Researcher: The target is small ribosomal subunit protein uS8 from Bdellovibrio bacteriovorus: MDTISQFLTMIRNAGAAKHEKVDMPASKVRAGIAQILVNEGFIRSFKVAKDSKQGIMRVYLKYDEAGGHAINNIDRVSRPGRRVYVKSDKIPTVRSGMGMSIISTSKGIMSGKQATEQKLGGELLATLW

The starting antibody Fv, numbered sequentially along each chain, is: VH: EVQLVESGAEVKKPGSSVKVSCKASGYTFDDYAMHWVRQAPGQGLEWMGGILPFIDYTYYAQKFQGRVTITADESTSTAYMELSSLRSEDTAVYYCARSLDFGEAELDVWGQGTTVTVSS VL: QSALTQPASVSGSLGQSVTISCTGTSSDVERLYYVSWYQQHPGKAPNLMIYEKKRSSGVSNRFSGSKSGNTASLTISGLQAEDEADYYCSSLTNKNEAVFGGGTKLTVL

The predicted pose of the binder on its target:
Amino acid sequence: MDTISQFLTMIRNAGAAKHEKVDMPASKVRAGIAQILVNEGFIRSFKVAKDSKQGIMRVYLKYDEAGGHAINNIDRVSRPGRRVYVKSDKIPTVRSGMGMSIISTSKGIMSGKQATEQKLGGELLATLW
Amino acid sequence: EVQLVESGAEVKKPGSSVKVSCKASGYTFDDYAMHWVRQAPGQGLEWMGGILPFIDYTYYAQKFQGRVTITADESTSTAYMELSSLRSEDTAVYYCARSLDFGEAELDVWGQGTTVTVSS
Amino acid sequence: QSALTQPASVSGSLGQSVTISCTGTSSDVERLYYVSWYQQHPGKAPNLMIYEKKRSSGVSNRFSGSKSGNTASLTISGLQAEDEADYYCSSLTNKNEAVFGGGTKLTVL
Repeated sequence: MDTISQFLTMIRNAGAAKHEKVDMPASKVRAGIAQILVNEGFIRSFKVAKDSKQGIMRVYLKYDEAGGHAINNIDRVSRPGRRVYVKSDKIPTVRSGMGMSIISTSKGIMSGKQATEQKLGGELLATLW
Repeated sequence: EVQLVESGAEVKKPGSSVKVSCKASGYTFDDYAMHWVRQAPGQGLEWMGGILPFIDYTYYAQKFQGRVTITADESTSTAYMELSSLRSEDTAVYYCARSLDFGEAELDVWGQGTTVTVSS
Repeated sequence: QSALTQPASVSGSLGQSVTISCTGTSSDVERLYYVSWYQQHPGKAPNLMIYEKKRSSGVSNRFSGSKSGNTASLTISGLQAEDEADYYCSSLTNKNEAVFGGGTKLTVL
């Protein structure tokens, strides 16, 4: 199971269970994605600390005033065995702009909006709304 | 004793780059985050960004995105901060400082500071 | 300028108490997260005094931190001459960026 799919599933399941936070093994990719989620307002925050292994990451989930999870849907797009690449002008708009996409570019993992602004294409990892 | 020792003072011309080093000792380098904070003459403290060496994760303050590069060499327990396209406003003392994790900025040990002067 | 506002200066007499405030002034710091306080003597690096409400190792119990709403406070009791320094608060923004207040110069009379 790939680390991106695991990460997104843990967040979705924790949100469905209405948890305040979820702990998981840390990685560069997960930290990068988590920071994008913070910047776009889909999670409240995260922190990373070293433990005796690869480190631990805690994600603090975000809910609206009515208690609904800030993330309604997450789809993995590019997968091992079927990679999906997009040019900067072909980066999809998610839910008419109410969602976002996550792109792996030559300058790192960023949101589709950031990639479009920088005119960078790359691997379309996931979409969420 | 935990120590952070920074490289020596630098005088730079506008448009050039500077790379400051920060050598850590007295603790396991890989267990802590390293941050960079600068202070212009007579001014306050300004966070520039940080790195988690154990997962090679970096995050930069939005103000410095595109001009700053933070790296670490675990084999020498040394962090580096490179600031490019220097301007006179970049004249400051540059500090490295460590914390237990990235999501909290408890900067418990500081380097002595590196003075960078950008003269036009 | 700064997302955290501190008074430019405060003063107190030997043996008295002073309080330095730190207030979030932008939507990015509406809720103060992980507040810390630093002391800086002239020509020296900052020194961590308080993280949240906990004193850093070796810091006198004359220093204490508190938080109420969008304002954090550093209280120094029993003022001594060596407390004369600049004091900075810091917090995390809602984008995980550390920000510092503009600093407060403490003068001991």

Modeller: All structures and binding effects here are computed, not measured.

Researcher: What happens with heavy-chain D30S and light-chain Y34S? D30 grazes target K50, and Y34 grazes target K47 and Y60.

Modeller: The variant ranks level with the start, which remains the baseline. S30 still brushes K50, while S34 makes no lasting contact. Such marginal contacts probably contribute little.

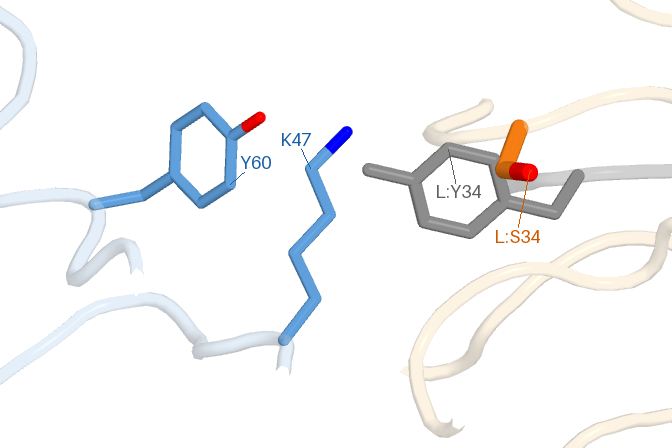
Light-chain Y34S near target K47 and Y60, with the old side chain gray, the new one orange and target residues blue. Dashes in these pictures mark polar contacts in a single prediction; some don't hold up in repeat predictions, and the text doesn't count them.

Researcher: And light-chain N94V, K95L and N96Y? N94 skims target V38 and R44, K95 hydrogen-bonds to target Q35 and N39, and N96 to the target F46 backbone.

Modeller: That ranks far lower, and the antibody cannot be placed reliably. Losing polar side chains may unseat this loop, but no single substitution can be blamed.

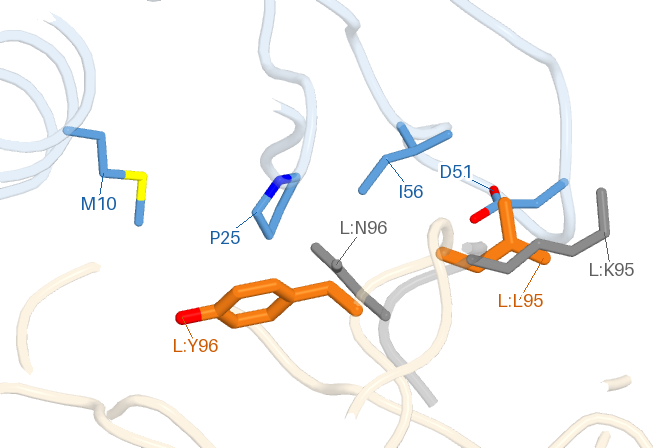
Light-chain N96Y and K95L near target M10, P25, D51 and I56, with the old binder overlaid on the new pose.

Researcher: What about heavy-chain D31W and D56F with light-chain Y33Q? The aspartates form salt bridges with target K50 and K28 respectively, and Y33 brushes target R44.

Modeller: They are predicted to impair binding severely, leaving no dependable pose. Removing negative charges opposite the target's lysines is a plausible cause.

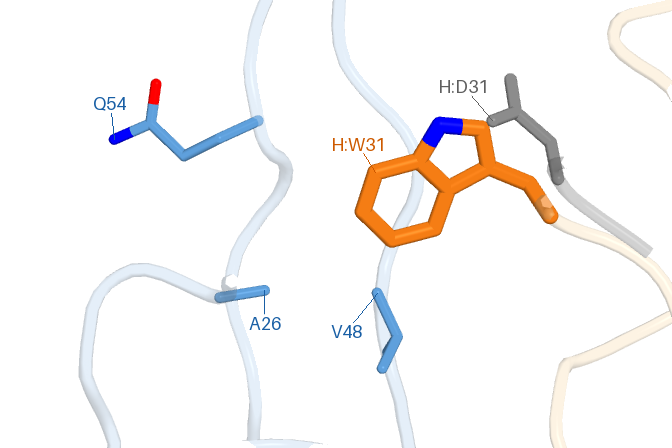
Heavy-chain D31W near target A26, V48 and Q54, with the old binder overlaid on the new pose.

Researcher: How do heavy-chain D31E and light-chain K95Y fare? D31 pairs with target K50, and K95 bonds to target Q35 and N39.

Modeller: They rank slightly lower. E31 touches K50 without a salt bridge, and Y95 keeps its backbone bond to Q35 but loses the N39 bond. Hydrogen bonds gained elsewhere apparently do not compensate.

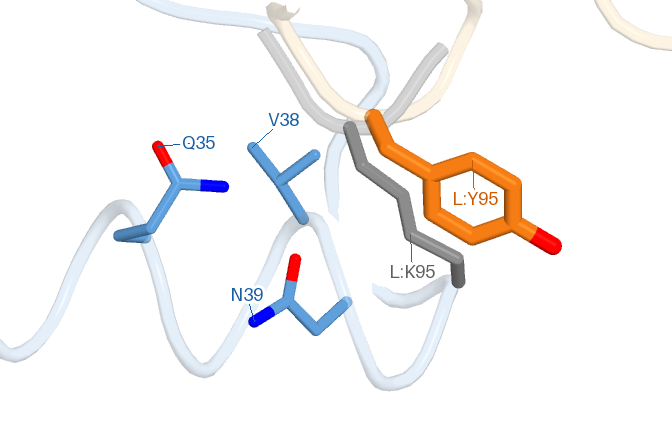
Light-chain K95Y near target Q35, V38 and N39.

Researcher: Take heavy-chain Y57F and light-chain N96Q. Y57 rests on target A31, and N96 bonds to the target F46 backbone.

Modeller: This variant ranks higher and becomes the baseline. F57 additionally reaches target G32 and F46. Q96 keeps the hydrogen bond and fits against target V38, S45 and F46. Closer packing at either position could explain the gain.

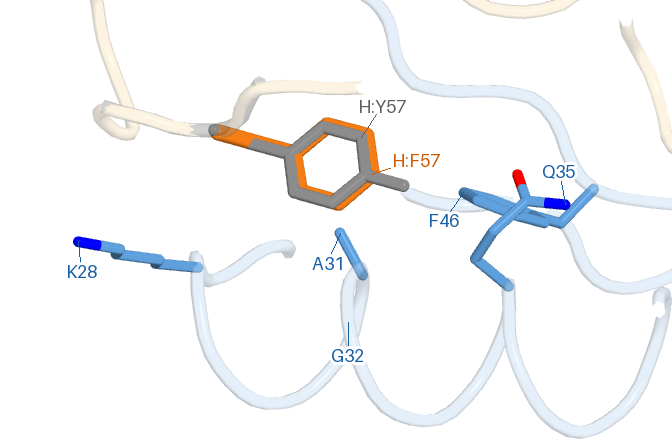
Heavy-chain Y57F near target K28, A31, G32, Q35 and F46.

Researcher: Suppose heavy-chain F57Y restores the hydroxyl at that patch, alongside light-chain R31K. R31 sits near the similarly charged target R44.

Modeller: The ranking hardly moves, so F57 stays. Y57 retains only the target A31 contact, and K31 has no steady partner. This points tentatively to light-chain Q96 for the preceding gain.

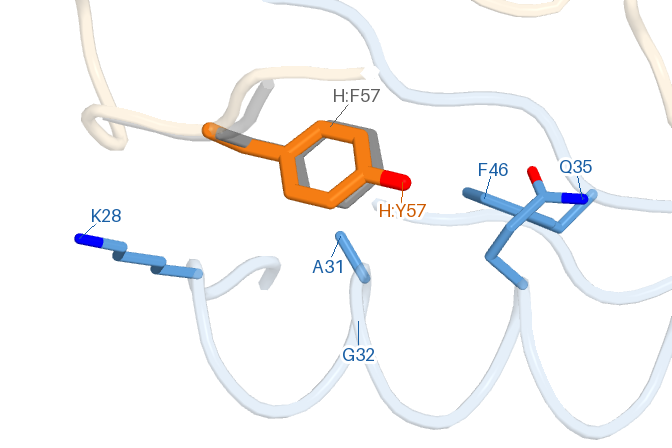
Heavy-chain F57Y near target K28, A31, G32, Q35 and F46.

Researcher: What of heavy-chain D101Y and light-chain Y33R? D101 lies against target A49, and Y33 grazes target R44.

Modeller: The pair is predicted to improve binding and joins the baseline. Y101 still meets A49, while R33 skims target S45. An aromatic ring may suit alanine better than a carboxylate does, but the contacts offer no clear explanation: heavy-chain D31 loses its salt bridge, and light-chain K95 its bond to target N39.

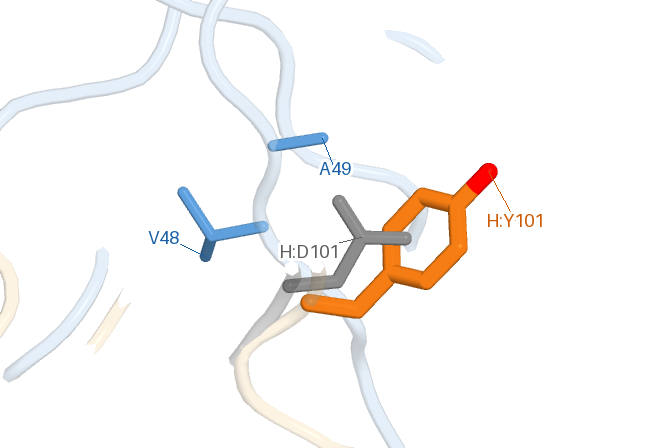
Heavy-chain D101Y near target V48 and A49.

Researcher: And heavy-chain E106K with light-chain R31K and Y34E? Only Y34 has a steady contact, hydrogen-bonding to target K47.

Modeller: They rank about the same and are not kept. E34 forms a salt bridge with K47 while heavy-chain E104 loses its own, so the lysine seems merely to exchange partners.

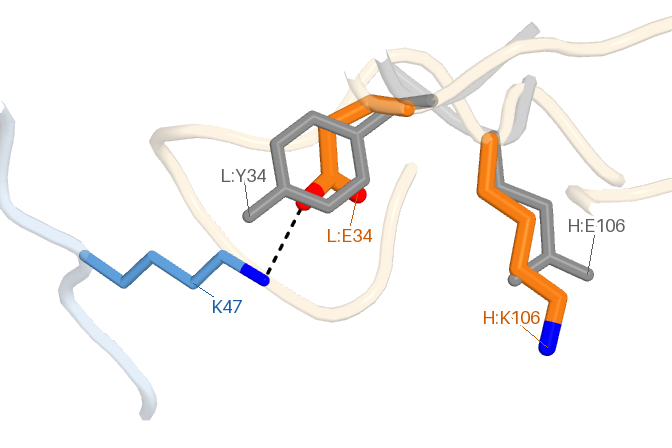
Light-chain Y34E and heavy-chain E106K, shown with target K47.

Researcher: Consider heavy-chain F54T and D56Y with light-chain K95H. F54 covers target V48, A49, K50 and Q54, D56 pairs with target K28, and K95 meets target Q35 and N39.

Modeller: This ranks far lower. H95 gains a hydrogen bond to N39, but T54 retains only K50 and Y56 hardly reaches K28. The lost aromatic packing and salt bridge probably outweigh that gain.

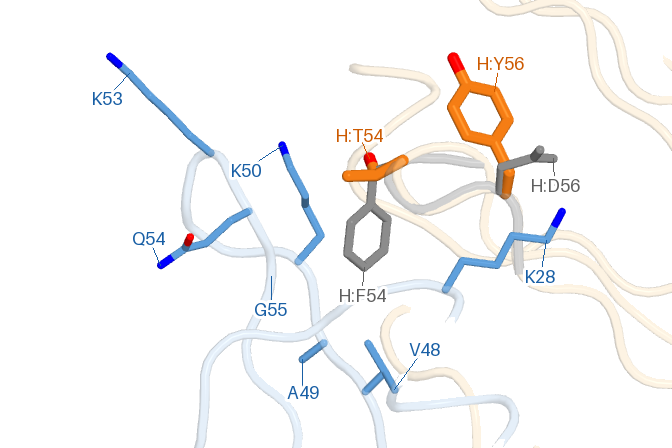
Heavy-chain F54T and D56Y near target K28, V48, A49, K50 and Q54.

Researcher: What about light-chain R31K and K54T, where neither original residue steadily touches the target?

Modeller: Predicted binding is essentially unchanged, and the baseline stands. Neither replacement engages the target, which probably explains it.

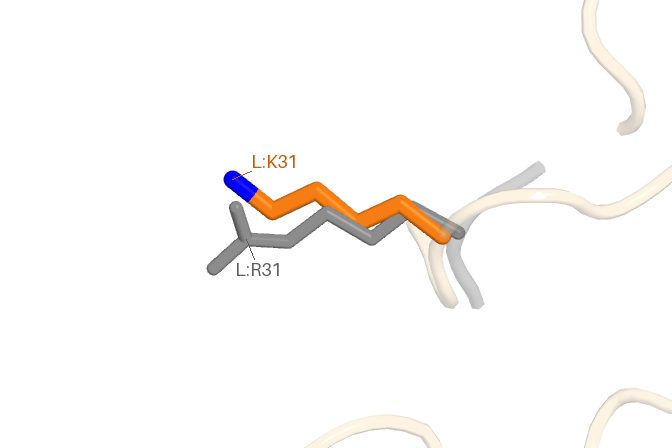
Light-chain R31K, with no target residue close enough to show.

Researcher: And heavy-chain L107F with light-chain K53T, also at positions without lasting contact?

Modeller: The variant roughly ties with the baseline and is set aside. Both new residues stay off the target, presumably leaving the interface undisturbed.

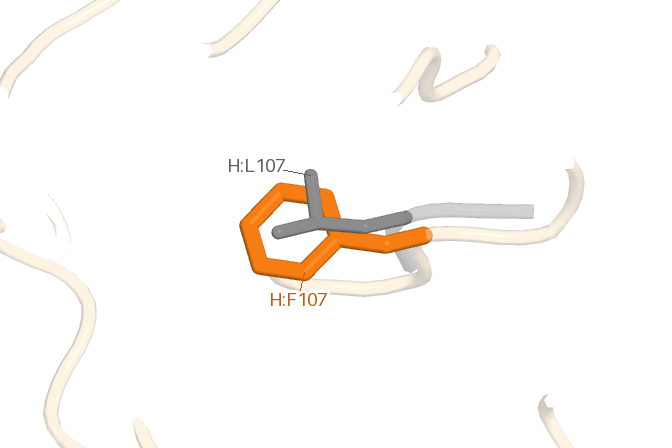
Heavy-chain L107F, with no target residue close enough to show.

Researcher: How about heavy-chain D31Y, D56Y and F102Y? D31 brushes target K50, and D56 pairs with target K28. F102 lies against target F46 and V48, bonding backbone to backbone with V48.

Modeller: Together they are predicted to impair binding greatly. The antibody sits differently: Y31 covers target V48, A49 and K50, Y56 lacks the salt bridge, and Y102 makes its backbone bond with F46. This altered alignment along the target strand may fit poorly.

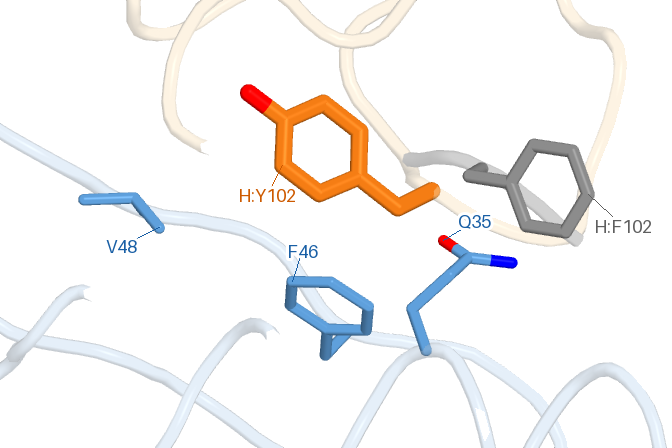
Heavy-chain F102Y near target Q35, F46 and V48, with the old binder overlaid on the new pose.

Researcher: What follows from heavy-chain Y101L and light-chain Q96N? Y101 touches target A49, while Q96 contacts target V38, S45 and F46.

Modeller: The variant ranks lower. L101 keeps the A49 contact, but N96 trades the packing and the F46 backbone bond for a hydrogen bond to target Q35. The shorter amide looks the likelier cause.

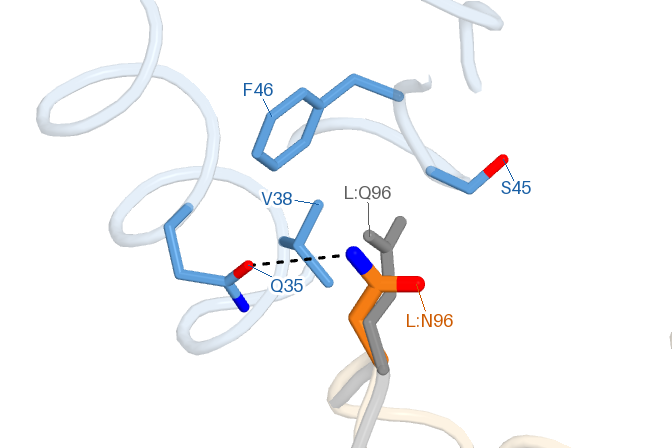
Light-chain Q96N near target Q35, V38, S45 and F46.

Researcher: And heavy-chain Y59N and G103D? Y59 leans on target Q35, and G103 skims target F46 and K47.

Modeller: They rank far lower. N59 hydrogen-bonds to Q35 and D103 forms a salt bridge with K47, but heavy-chain F54 loses target V48, A49 and Q54. Removing the ring or the flexible glycine may disturb the surrounding fit.

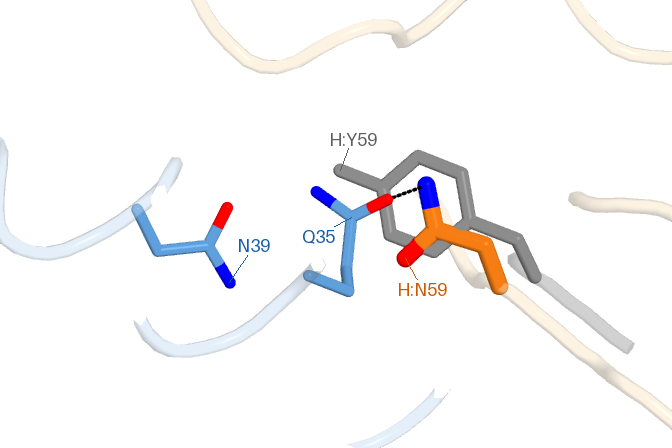
Heavy-chain Y59N near target Q35 and N39.

Researcher: Take heavy-chain L100E with light-chain Q96N. L100 grazes target V38's neighbouring strand at V48, and Q96 contacts target V38, S45 and F46.

Modeller: Binding is predicted to be heavily impaired. E100 pairs with target K47, and N96 bonds to the target V38 backbone instead of F46. The pose shifts, and heavy-chain L52 and F54 lose packing, which the new salt bridges apparently cannot replace.

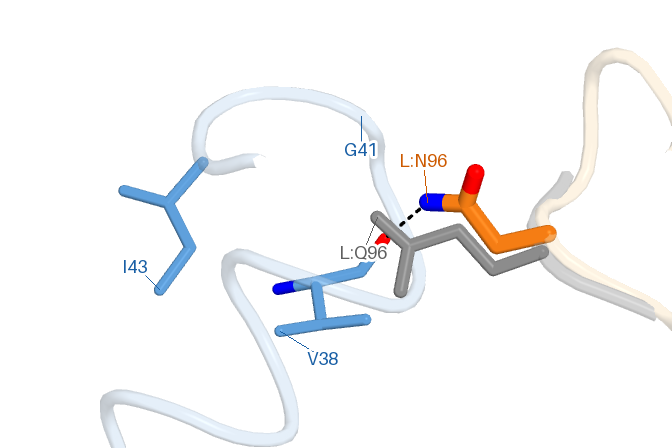
Light-chain Q96N near target V38, G41 and I43, with the old binder overlaid on the new pose.

Researcher: What if light-chain Q96N, at that same patch, accompanies heavy-chain F57Y? F57 rests on target A31.

Modeller: That ranks far lower, with no trustworthy pose to explain why. Losing Q96 is a reasonable suspect, since F57Y was tolerated in its presence.

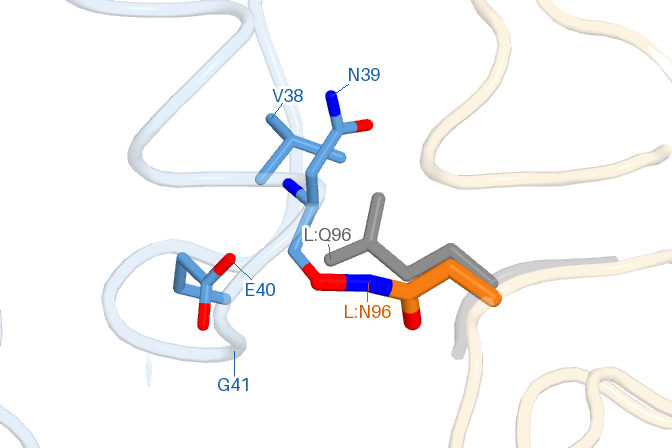
Light-chain Q96N near target V38, N39, E40 and G41, with the old binder overlaid on the new pose.

Researcher: Consider heavy-chain L52I and I55S with light-chain K95N. L52 touches target V48, I55 target S27, and K95 target Q35 and N39.

Modeller: These are predicted to impair binding sharply, and the antibody's placement becomes uncertain. Weaker hydrophobic packing may contribute, but the effects cannot be separated.

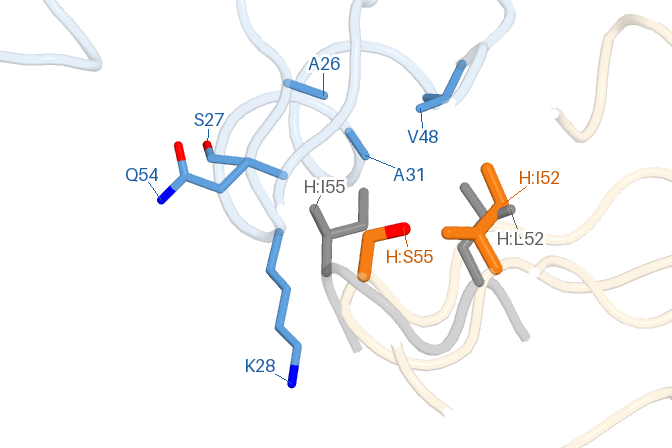
Heavy-chain I55S and L52I near target A26, S27, K28, A31, V48 and Q54.

Researcher: How does heavy-chain L107F fare with light-chain R31K and Y34E? Only Y34 engages the target, through packing and a hydrogen bond with K47.

Modeller: It ranks slightly higher and becomes the baseline. E34 only brushes K47, while F107 and K31 make no steady contact. Light-chain R33 gains a hydrogen bond to the target R44 backbone, which may help. Each substitution has appeared in a neutral variant, so none earns the credit alone.

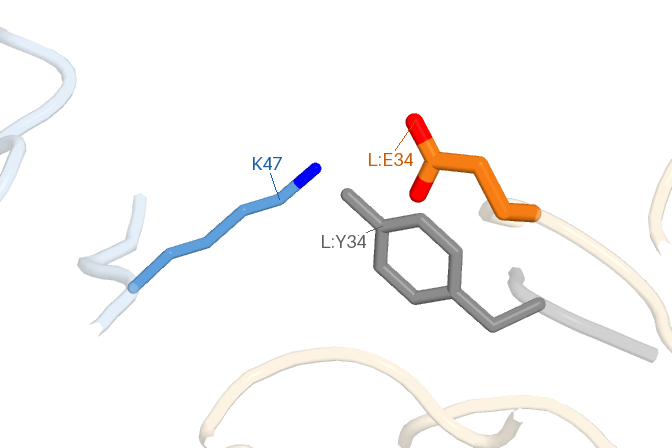
Light-chain Y34E near target K47.

Researcher: Which design is best overall?

Modeller: That one, which ranks far higher than the start. It carries heavy-chain Y57F, D101Y and L107F, and light-chain R31K, Y33R, Y34E and N96Q: VH: EVQLVESGAEVKKPGSSVKVSCKASGYTFDDYAMHWVRQAPGQGLEWMGGILPFIDFTYYAQKFQGRVTITADESTSTAYMELSSLRSEDTAVYYCARSLYFGEAEFDVWGQGTTVTVSS VL: QSALTQPASVSGSLGQSVTISCTGTSSDVEKLREVSWYQQHPGKAPNLMIYEKKRSSGVSNRFSGSKSGNTASLTISGLQAEDEADYYCSSLTNKQEAVFGGGTKLTVL

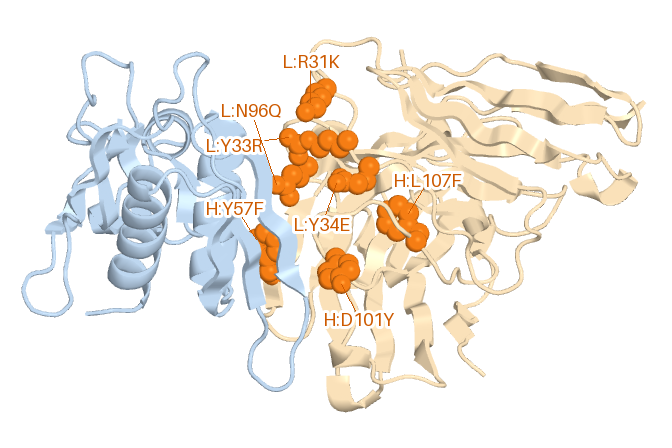
The final complex, with the target pale blue, the binder pale orange and side chains that differ from the start as orange spheres.

Researcher: What does this target want from a binder?

Modeller: The predictions favor nonpolar packing along target F46 to K50. Heavy-chain L52 and the aromatic F54, Y101 and F102 supply it, with F102 also bonding to the target V48 backbone. Nearby, hydrophobic heavy-chain I55 covers target A26 and S27, while the rings of heavy-chain F57 and Y59 meet target A31 and Q35.

They also favor acidic heavy-chain D56 and E104 opposite target K28 and K47. In the light chain, they prefer glutamine to asparagine at 96, reaching the target F46 backbone, with K95 beside target Q35 and N39 and R33 bonding to the target R44 backbone.

They disfavor aromatic replacements for heavy-chain D56, shrinking heavy-chain F54 or light-chain Q96, and gaining salt bridges at the expense of packing. Because the substitutions come in groups, these preferences at individual positions remain inferences.